How does a helical protein grip a surface made partly of helix and partly of loops, where greasy side chains lie among charges and exposed backbone? It has to cover the nonpolar patches while leaving the polar groups with partners. This is the problem posed by a site on uracil-DNA glycosylase from an unclassified member of the Halobacteriales.

The target sequence: MRAPGEPAVYGYGDANADFHVVGADAETHGGAETGVPFTDSLVGRRIQAVLHAVGFAAEPYSNAPGLSNCYLSYLRLSPGDPADLERYVDAEIRAINAHILLPVGDDALSYVLEEFTTRARKLPHDAARLHADEVRGRGFLVVPVADPADWTDDDEAALLDRLESILDGDYRQTKGVATRIG

The starting binder, a 91-residue miniprotein: MSEEEEEARREIERLAEKIHEYRIALIALRKSGFDSEEVREIIREAMELLRKAARVTPSGDLESLRKIAAELREFLARHGESIERLLRERR

In silico complex, binder last:
Amino acid sequence: MRAPGEPAVYGYGDANADFHVVGADAETHGGAETGVPFTDSLVGRRIQAVLHAVGFAAEPYSNAPGLSNCYLSYLRLSPGDPADLERYVDAEIRAINAHILLPVGDDALSYVLEEFTTRARKLPHDAARLHADEVRGRGFLVVPVADPADWTDDDEAALLDRLESILDGDYRQTKGVATRIG
Amino acid sequence: MSEEEEEARREIERLAEKIHEYRIALIALRKSGFDSEEVREIIREAMELLRKAARVTPSGDLESLRKIAAELREFLARHGESIERLLRERR
Repeated sequence: MRAPGEPAVYGYGDANADFHVVGADAETHGGAETGVPFTDSLVGRRIQAVLHAVGFAAEPYSNAPGLSNCYLSYLRLSPGDPADLERYVDAEIRAINAHILLPVGDDALSYVLEEFTTRARKLPHDAARLHADEVRGRGFLVVPVADPADWTDDDEAALLDRLESILDGDYRQTKGVATRIG
Repeated sequence: MSEEEEEARREIERLAEKIHEYRIALIALRKSGFDSEEVREIIREAMELLRKAARVTPSGDLESLRKIAAELREFLARHGESIERLLRERR
């Protein structure tokens, strides 16, 4: 039974973003009270710290972050209703049409691998294992992100290093092509 | 929780879903080359309104719920026909 007052948390950020971070839902990744993905939680603080370090967020943390070149959204608009997943997620990802997709956690990773790559049967649907790797997608470069609730210091550093590497390259001209091999 | 509060929450959900669908469609339209100040303003207004609805709906009293529902209805009344026209005319 869905708890009373569970909100729908909609996508937020720069509609012209080159980087699109996709989480699971507000119960898992925060924002139920703020209405903004990746807020009001340890997960939100950790994700936003990385976004700030690479220049996408105006400050290290905010309940309503000022985002540049980054869009945030969830698979499920409200927790516990998987029927909403398919109606909006595909359309939103295609509309934002970022160059880089960052699925956060196993659910988002599994969805992105299945819907936006040809690699779903070849790769583990395990965000911790694929953390900060580059996976070629159909029209996107996919950078899986381990669930921030479980990050070590190495996980934060690896993601930051990957994003800085992508930003140093010509990612806008190489959409869907990994910038580093192996 | 009163029946009136439950009904207001269901209406908010329905209206917000429609606005979300419109917002996604307008973002896609803008990216396909049909970018205008009208389109950008509607997208921005929708995003702020959806965020407000998400903040109010979990714990709002009946008056607050009815107020946000009215704002959502007003958005659709002001923009619905022009959005439908833009989407139809722009391929």

Every structure here is computed, and every verdict on binding comes from assessing those modelled interfaces, with nothing measured. Each step makes one or more swaps in the parent sequence, the best design up to that point, and is judged against it.

What does I24V, in the binder's first helix, do? It is expected to reduce affinity. Ile24 rests against Ala91 and Glu92 on a target helix, and valine reaches the same residues. With one carbon fewer, it probably fills the space less well, and isoleucine stays.

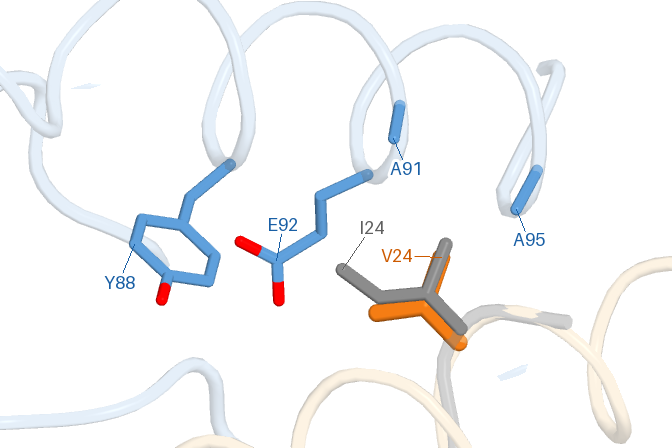
I24V near target Tyr88, Ala91, Glu92 and Ala95, with the old side chain gray, the new one orange and the target's residues blue. The close-ups each come from a single predicted structure, whose polar contacts are dashed; the discussion ignores those that don't recur across predictions.

How does the binder take A16Y/A54R/R55L? Affinity is expected to fall sharply, so the set is dropped. In the parent, Ala16 touches target Tyr10, while Ala54 and Arg55, on the second helix, meet target Gly35 and Thr34. The variant has no reliable placement. Large side chains may crowd the spaces the alanines occupied, but no single swap can be blamed.

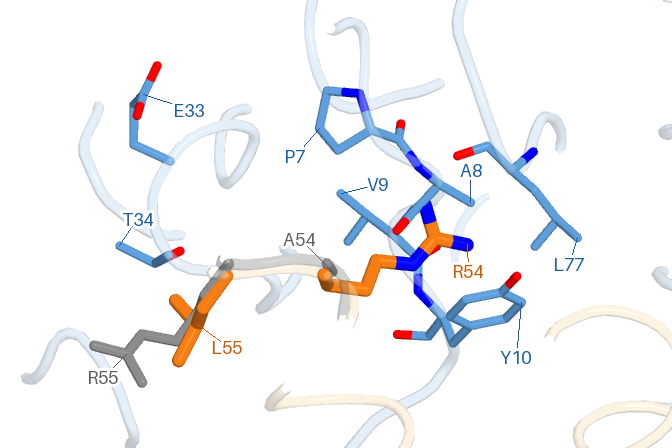
A54R and R55L, laid onto the parent's pose, near target Pro7, Ala8, Glu33 and Thr34.

And E17L/A54Y? This pair is expected to reduce affinity greatly and is discarded. Leu17 still touches target Tyr88 but gives up glutamate's salt bridge to Arg87. Tyr54 spreads across the target's loops, hydrogen-bonding to the backbone of Gly31 and Ala32. Meanwhile binder His20 loses Tyr88 and Arg55 loses Thr34, so the ring's new contacts may come at the expense of fit elsewhere.

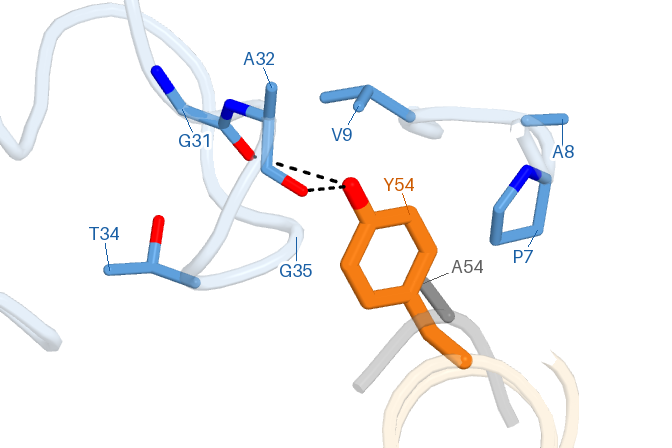
A54Y among target Pro7, Ala8, Val9, Gly31, Ala32, Thr34 and Gly35.

What comes of E17R/L50Y/P58D? A steep drop in affinity is expected, and the parent stands. Binder Glu17 lies near target Asp84 as well as Arg87, so reversing its charge could trade one repulsion for another. Leu50 and Pro58 had nonpolar contacts with target Tyr10 and Pro7. With no trustworthy pose for the variant, the cause remains open.

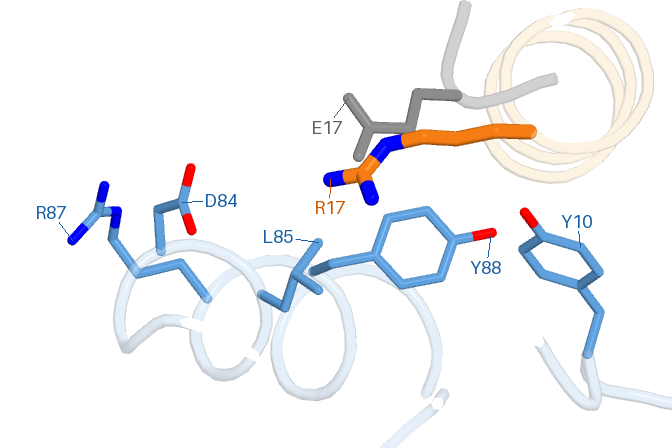
E17R near target Tyr10, Asp84, Arg87 and Tyr88.

Where does A16P/R23V/R51Q lead? It is expected to reduce affinity and is set aside. Val23 cannot replace arginine's hydrogen bond to target Tyr71 or its salt bridge to Glu92. Gln51 keeps target Tyr12 but loses Val36. Pro16 still meets Tyr10, though proline tends to strain a helix. The whole binder shifts, and its Leu50 slips off Tyr10.

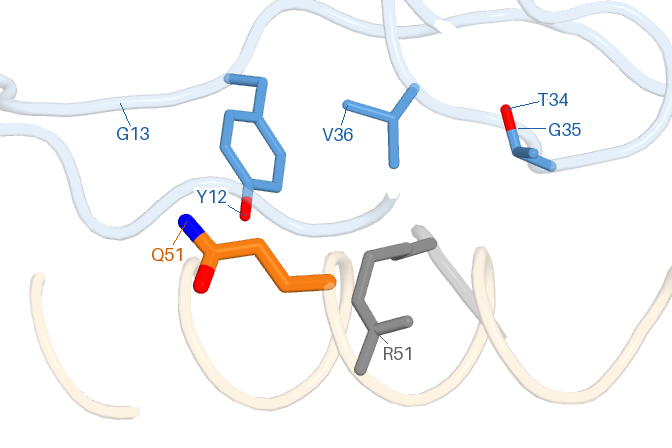
R51Q near target Tyr12, Thr34, Gly35 and Val36.

What about K31R/R51K? The pair is expected to enhance affinity and enters the parent sequence. Lys31, on the first helix, hydrogen-bonded to the target backbone at Ala15 and Ile96; arginine does so at Asn16, Ile96 and Asn97. Its broad guanidinium group suits exposed carbonyls, a plausible source of the gain, though the swaps are not tested apart here. Lys51 retains target Tyr12 and Val36, and binder Met47 now touches Gly13.

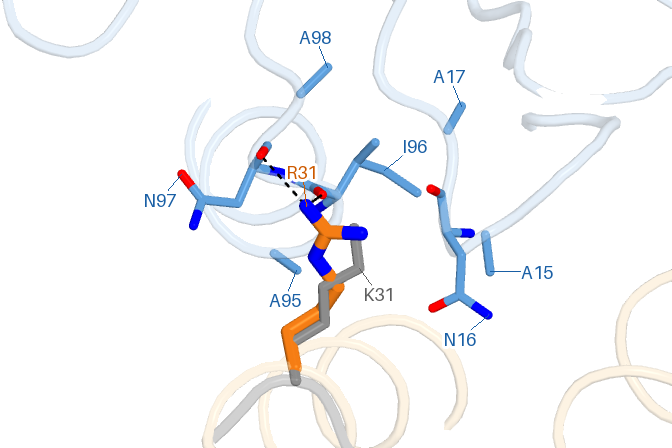
K31R near target Ala15, Asn16, Ile96 and Asn97.

Does H20F change the picture? It is expected to leave affinity about the same. Binder His20 packs against target Tyr10 and Tyr88, and phenylalanine also reaches Leu77 and Glu92. The wider contact brings no clear advantage, so histidine remains.

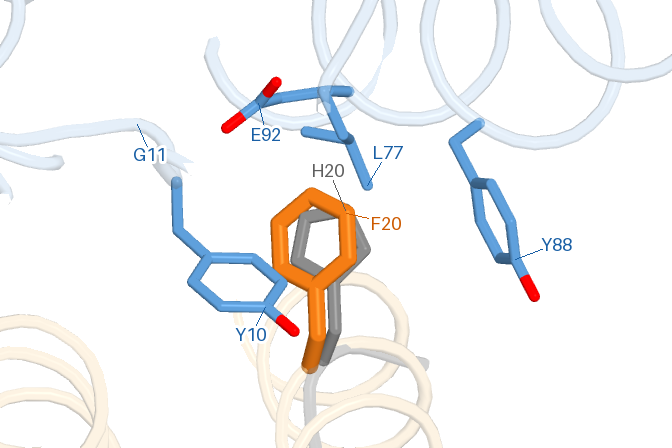
H20F among target Tyr10, Leu77, Tyr88 and Glu92.

How does E17Q/E21S/L50F fare? Affinity is expected to decline, and the swaps are left behind. Both binder glutamates hydrogen-bonded to target Tyr88 and lay against it, whereas glutamine and serine only graze it. Phe50 meets Tyr10 as leucine did, but binder Arg31 loses its bonds to Ile96 and Asn97. Loosening at both ends of the patch may explain the result.

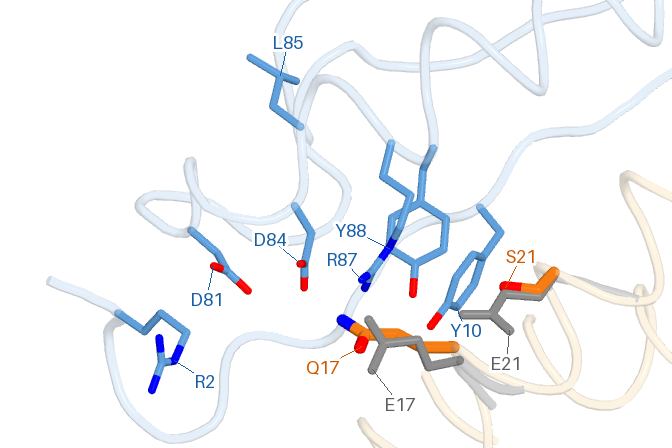
E17Q and E21S near target Tyr10, Asp84, Arg87 and Tyr88.

What happens with E21D/I27R/A54R? The trio is expected to reduce affinity severely and is rejected. No convincing pose emerges, so the explanation is conjecture. Aspartate may be too short to reach target Tyr88, Arg27 brings charge where isoleucine covered target Ala15, Ala95 and Ile96, and Arg54 again puts bulk beside the loops.

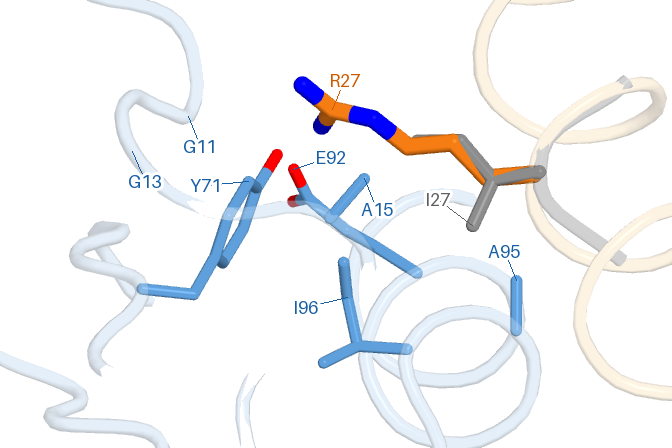
I27R, laid onto the parent's pose, near target Ala15, Glu92, Ala95 and Ile96.

What does A54T do on its own? It is expected to enhance affinity, and it is carried forward. Alanine only brushed the target's loops. Threonine packs against Pro7 and Gly35 and hydrogen-bonds to the backbone of Ala8, apparently large enough to bridge the gap without crowding it. Binder Lys51 trades Tyr12 for Gly35, and Met47 loses Gly13.

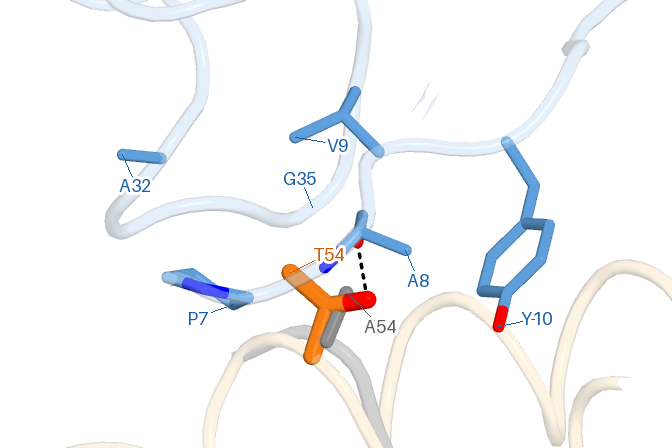
A54T near target Pro7, Ala8 and Gly35.

How about I24W/R30D/K51R? A large reduction in affinity is expected, and the parent is kept. Ile24 touched target Tyr88, Ala91 and Glu92, but tryptophan holds only Ala91, suggesting that it is too big. Asp30 exchanges a hydrogen bond to target Asn16 for a salt bridge to Arg180, and Arg51 adds contact with Tyr12. Evidently these additions do not compensate.

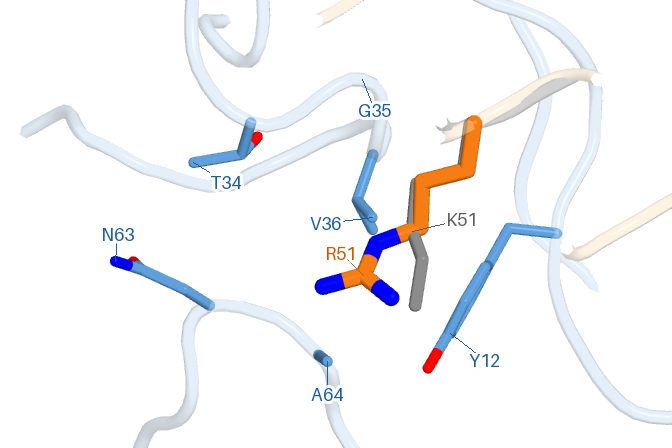
K51R near target Tyr12, Gly35 and Val36.

What follows from H20F/P58A/E81P? Together they are expected to enhance affinity, giving a new parent sequence. Phe20 again extends histidine's contacts to target Leu77 and Glu92. Ala58 touches target Glu33 where proline touched Pro7, which binder Thr57 now meets, and Met47 regains Gly13. Position 81, on the third helix, has no lasting target contact with either residue. H20F alone was neutral in an earlier parent, so the credit belongs to the combination.

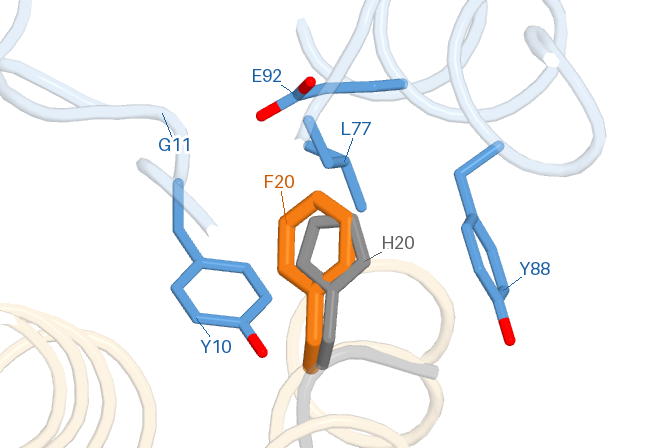
H20F near target Tyr10, Gly11, Leu77, Tyr88 and Glu92.

Does A28L make a difference? Little change in affinity is expected. Alanine and leucine both rest on target Ala95, and the extra carbons find no new partner. The binder keeps its alanine.

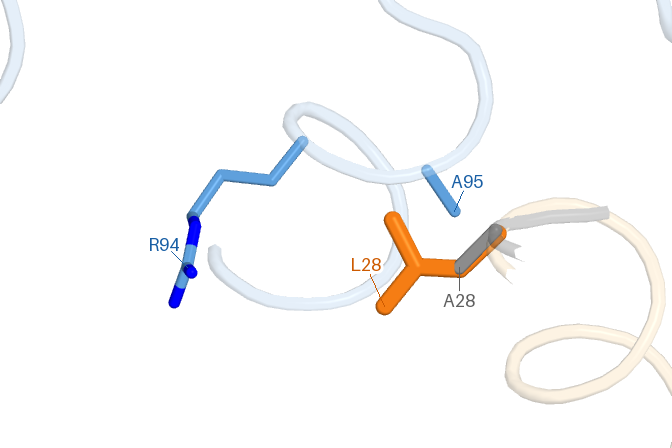
A28L beside target Arg94 and Ala95.

What is the effect of K51T/R55H? Affinity is expected to hold roughly steady, and neither swap is adopted. Thr51 keeps target Gly35 but loses Val36, while His55 hydrogen-bonds to the backbone of Glu33, which arginine hardly touched. Binder Arg23 also forms a salt bridge to Glu92 that the parent lacks. Gains and losses may cancel.

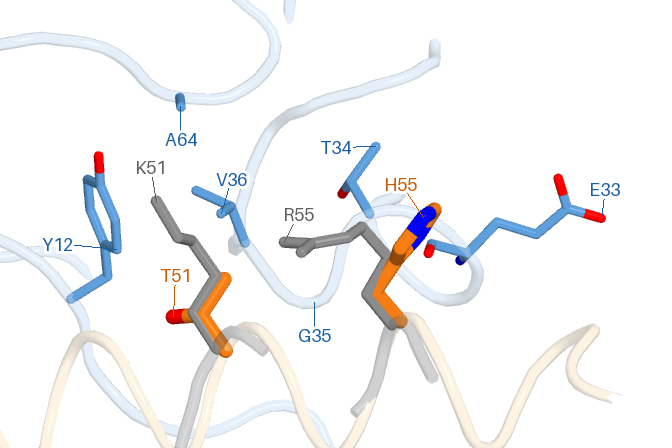
K51T and R55H near target Glu33, Thr34, Gly35 and Val36.

And K51R by itself? It is expected to make no real difference to affinity, so lysine stays. Arginine adds target Tyr12 to Gly35 and Val36, and the bridge from binder Arg23 to Glu92 appears again. This tolerance hints that position 31 drove the earlier K31R/R51K gain, and that I24W or R30D caused the loss in their step.

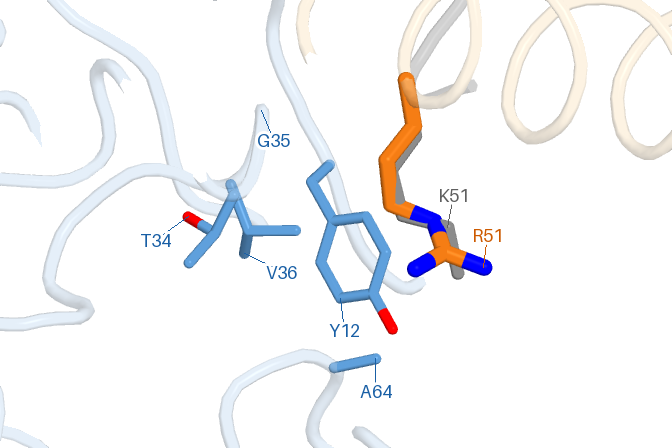
K51R beside target Tyr12, Thr34, Gly35 and Val36.

Where does R55I leave things? The expected affinity is essentially unchanged. Isoleucine packs against target Thr34, which arginine merely skimmed, but this contact is probably too peripheral to matter. Arginine is retained.

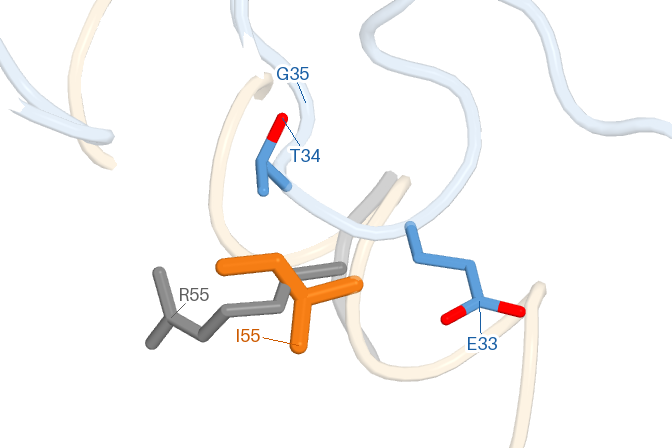
R55I near target Glu33, Thr34 and Gly35.

What does M47Q bring? Affinity is expected to stay much as it is, and methionine remains. Met47, on the second helix, lies against target Tyr12 and Gly13. Glutamine keeps Tyr12 and hydrogen-bonds to the Gly13 backbone, seemingly an even exchange of packing for polar contact.

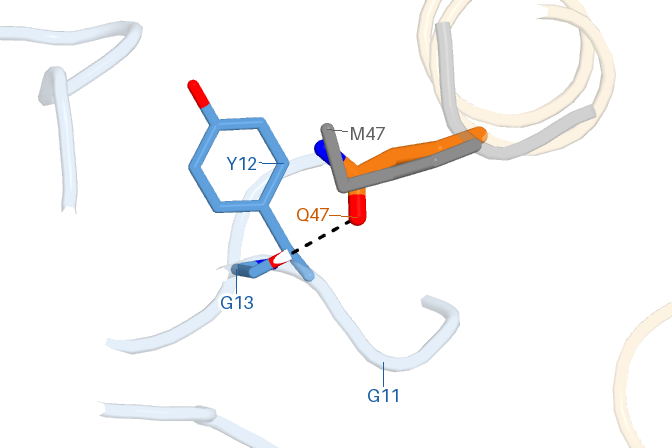
M47Q near target Gly11, Tyr12 and Gly13.

The best design overall therefore carries K31R/R51K, A54T and H20F/P58A/E81P. It is expected to enhance affinity greatly over the start, and its interface is modelled with confidence.

Its sequence: MSEEEEEARREIERLAEKIFEYRIALIALRRSGFDSEEVREIIREAMELLKKATRVTASGDLESLRKIAAELREFLARHGPSIERLLRERR

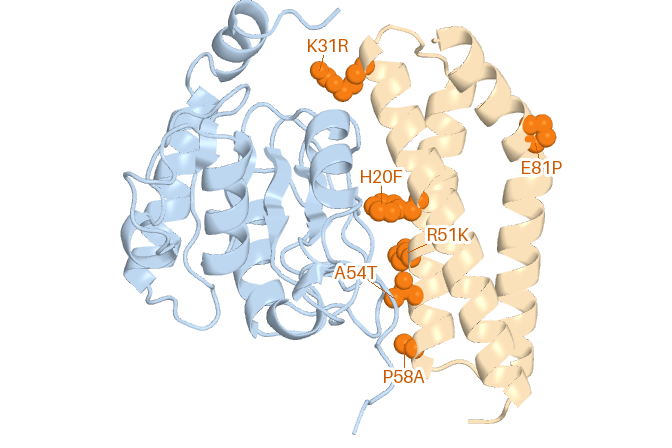
The final complex, with the target pale blue, the binder pale orange and the side chains that differ from the start as orange spheres.

So what does this target want? The predictions favor a close-fitting nonpolar center on the binder's first helix: an aromatic ring at 20 between target Tyr10 and Tyr88, isoleucine at 24 against Ala91 and Glu92, and isoleucine at 27 over Ala15, Ala95 and Ile96. Around it they favor long polar side chains, with glutamates at 17 and 21 for target Arg87 and Tyr88, and arginines at 23 for Tyr71 and the Gly11 backbone, at 30 for Asn16 and at 31 beside Asn97.

On the second helix, Leu50 covers target Tyr10, and position 54 does best with a small threonine that bonds to the loop backbone. Binder positions 28, 47, 51 and 55 tolerate the alternatives tried in the later steps. The predictions argue against shrinking Ile24 and, less firmly because those swaps came in groups, against bulk at 16, 24 or 54, charge at 27, and removing the polar partners at 17, 21 and 23. Added contacts alone are a poor guide to expected affinity.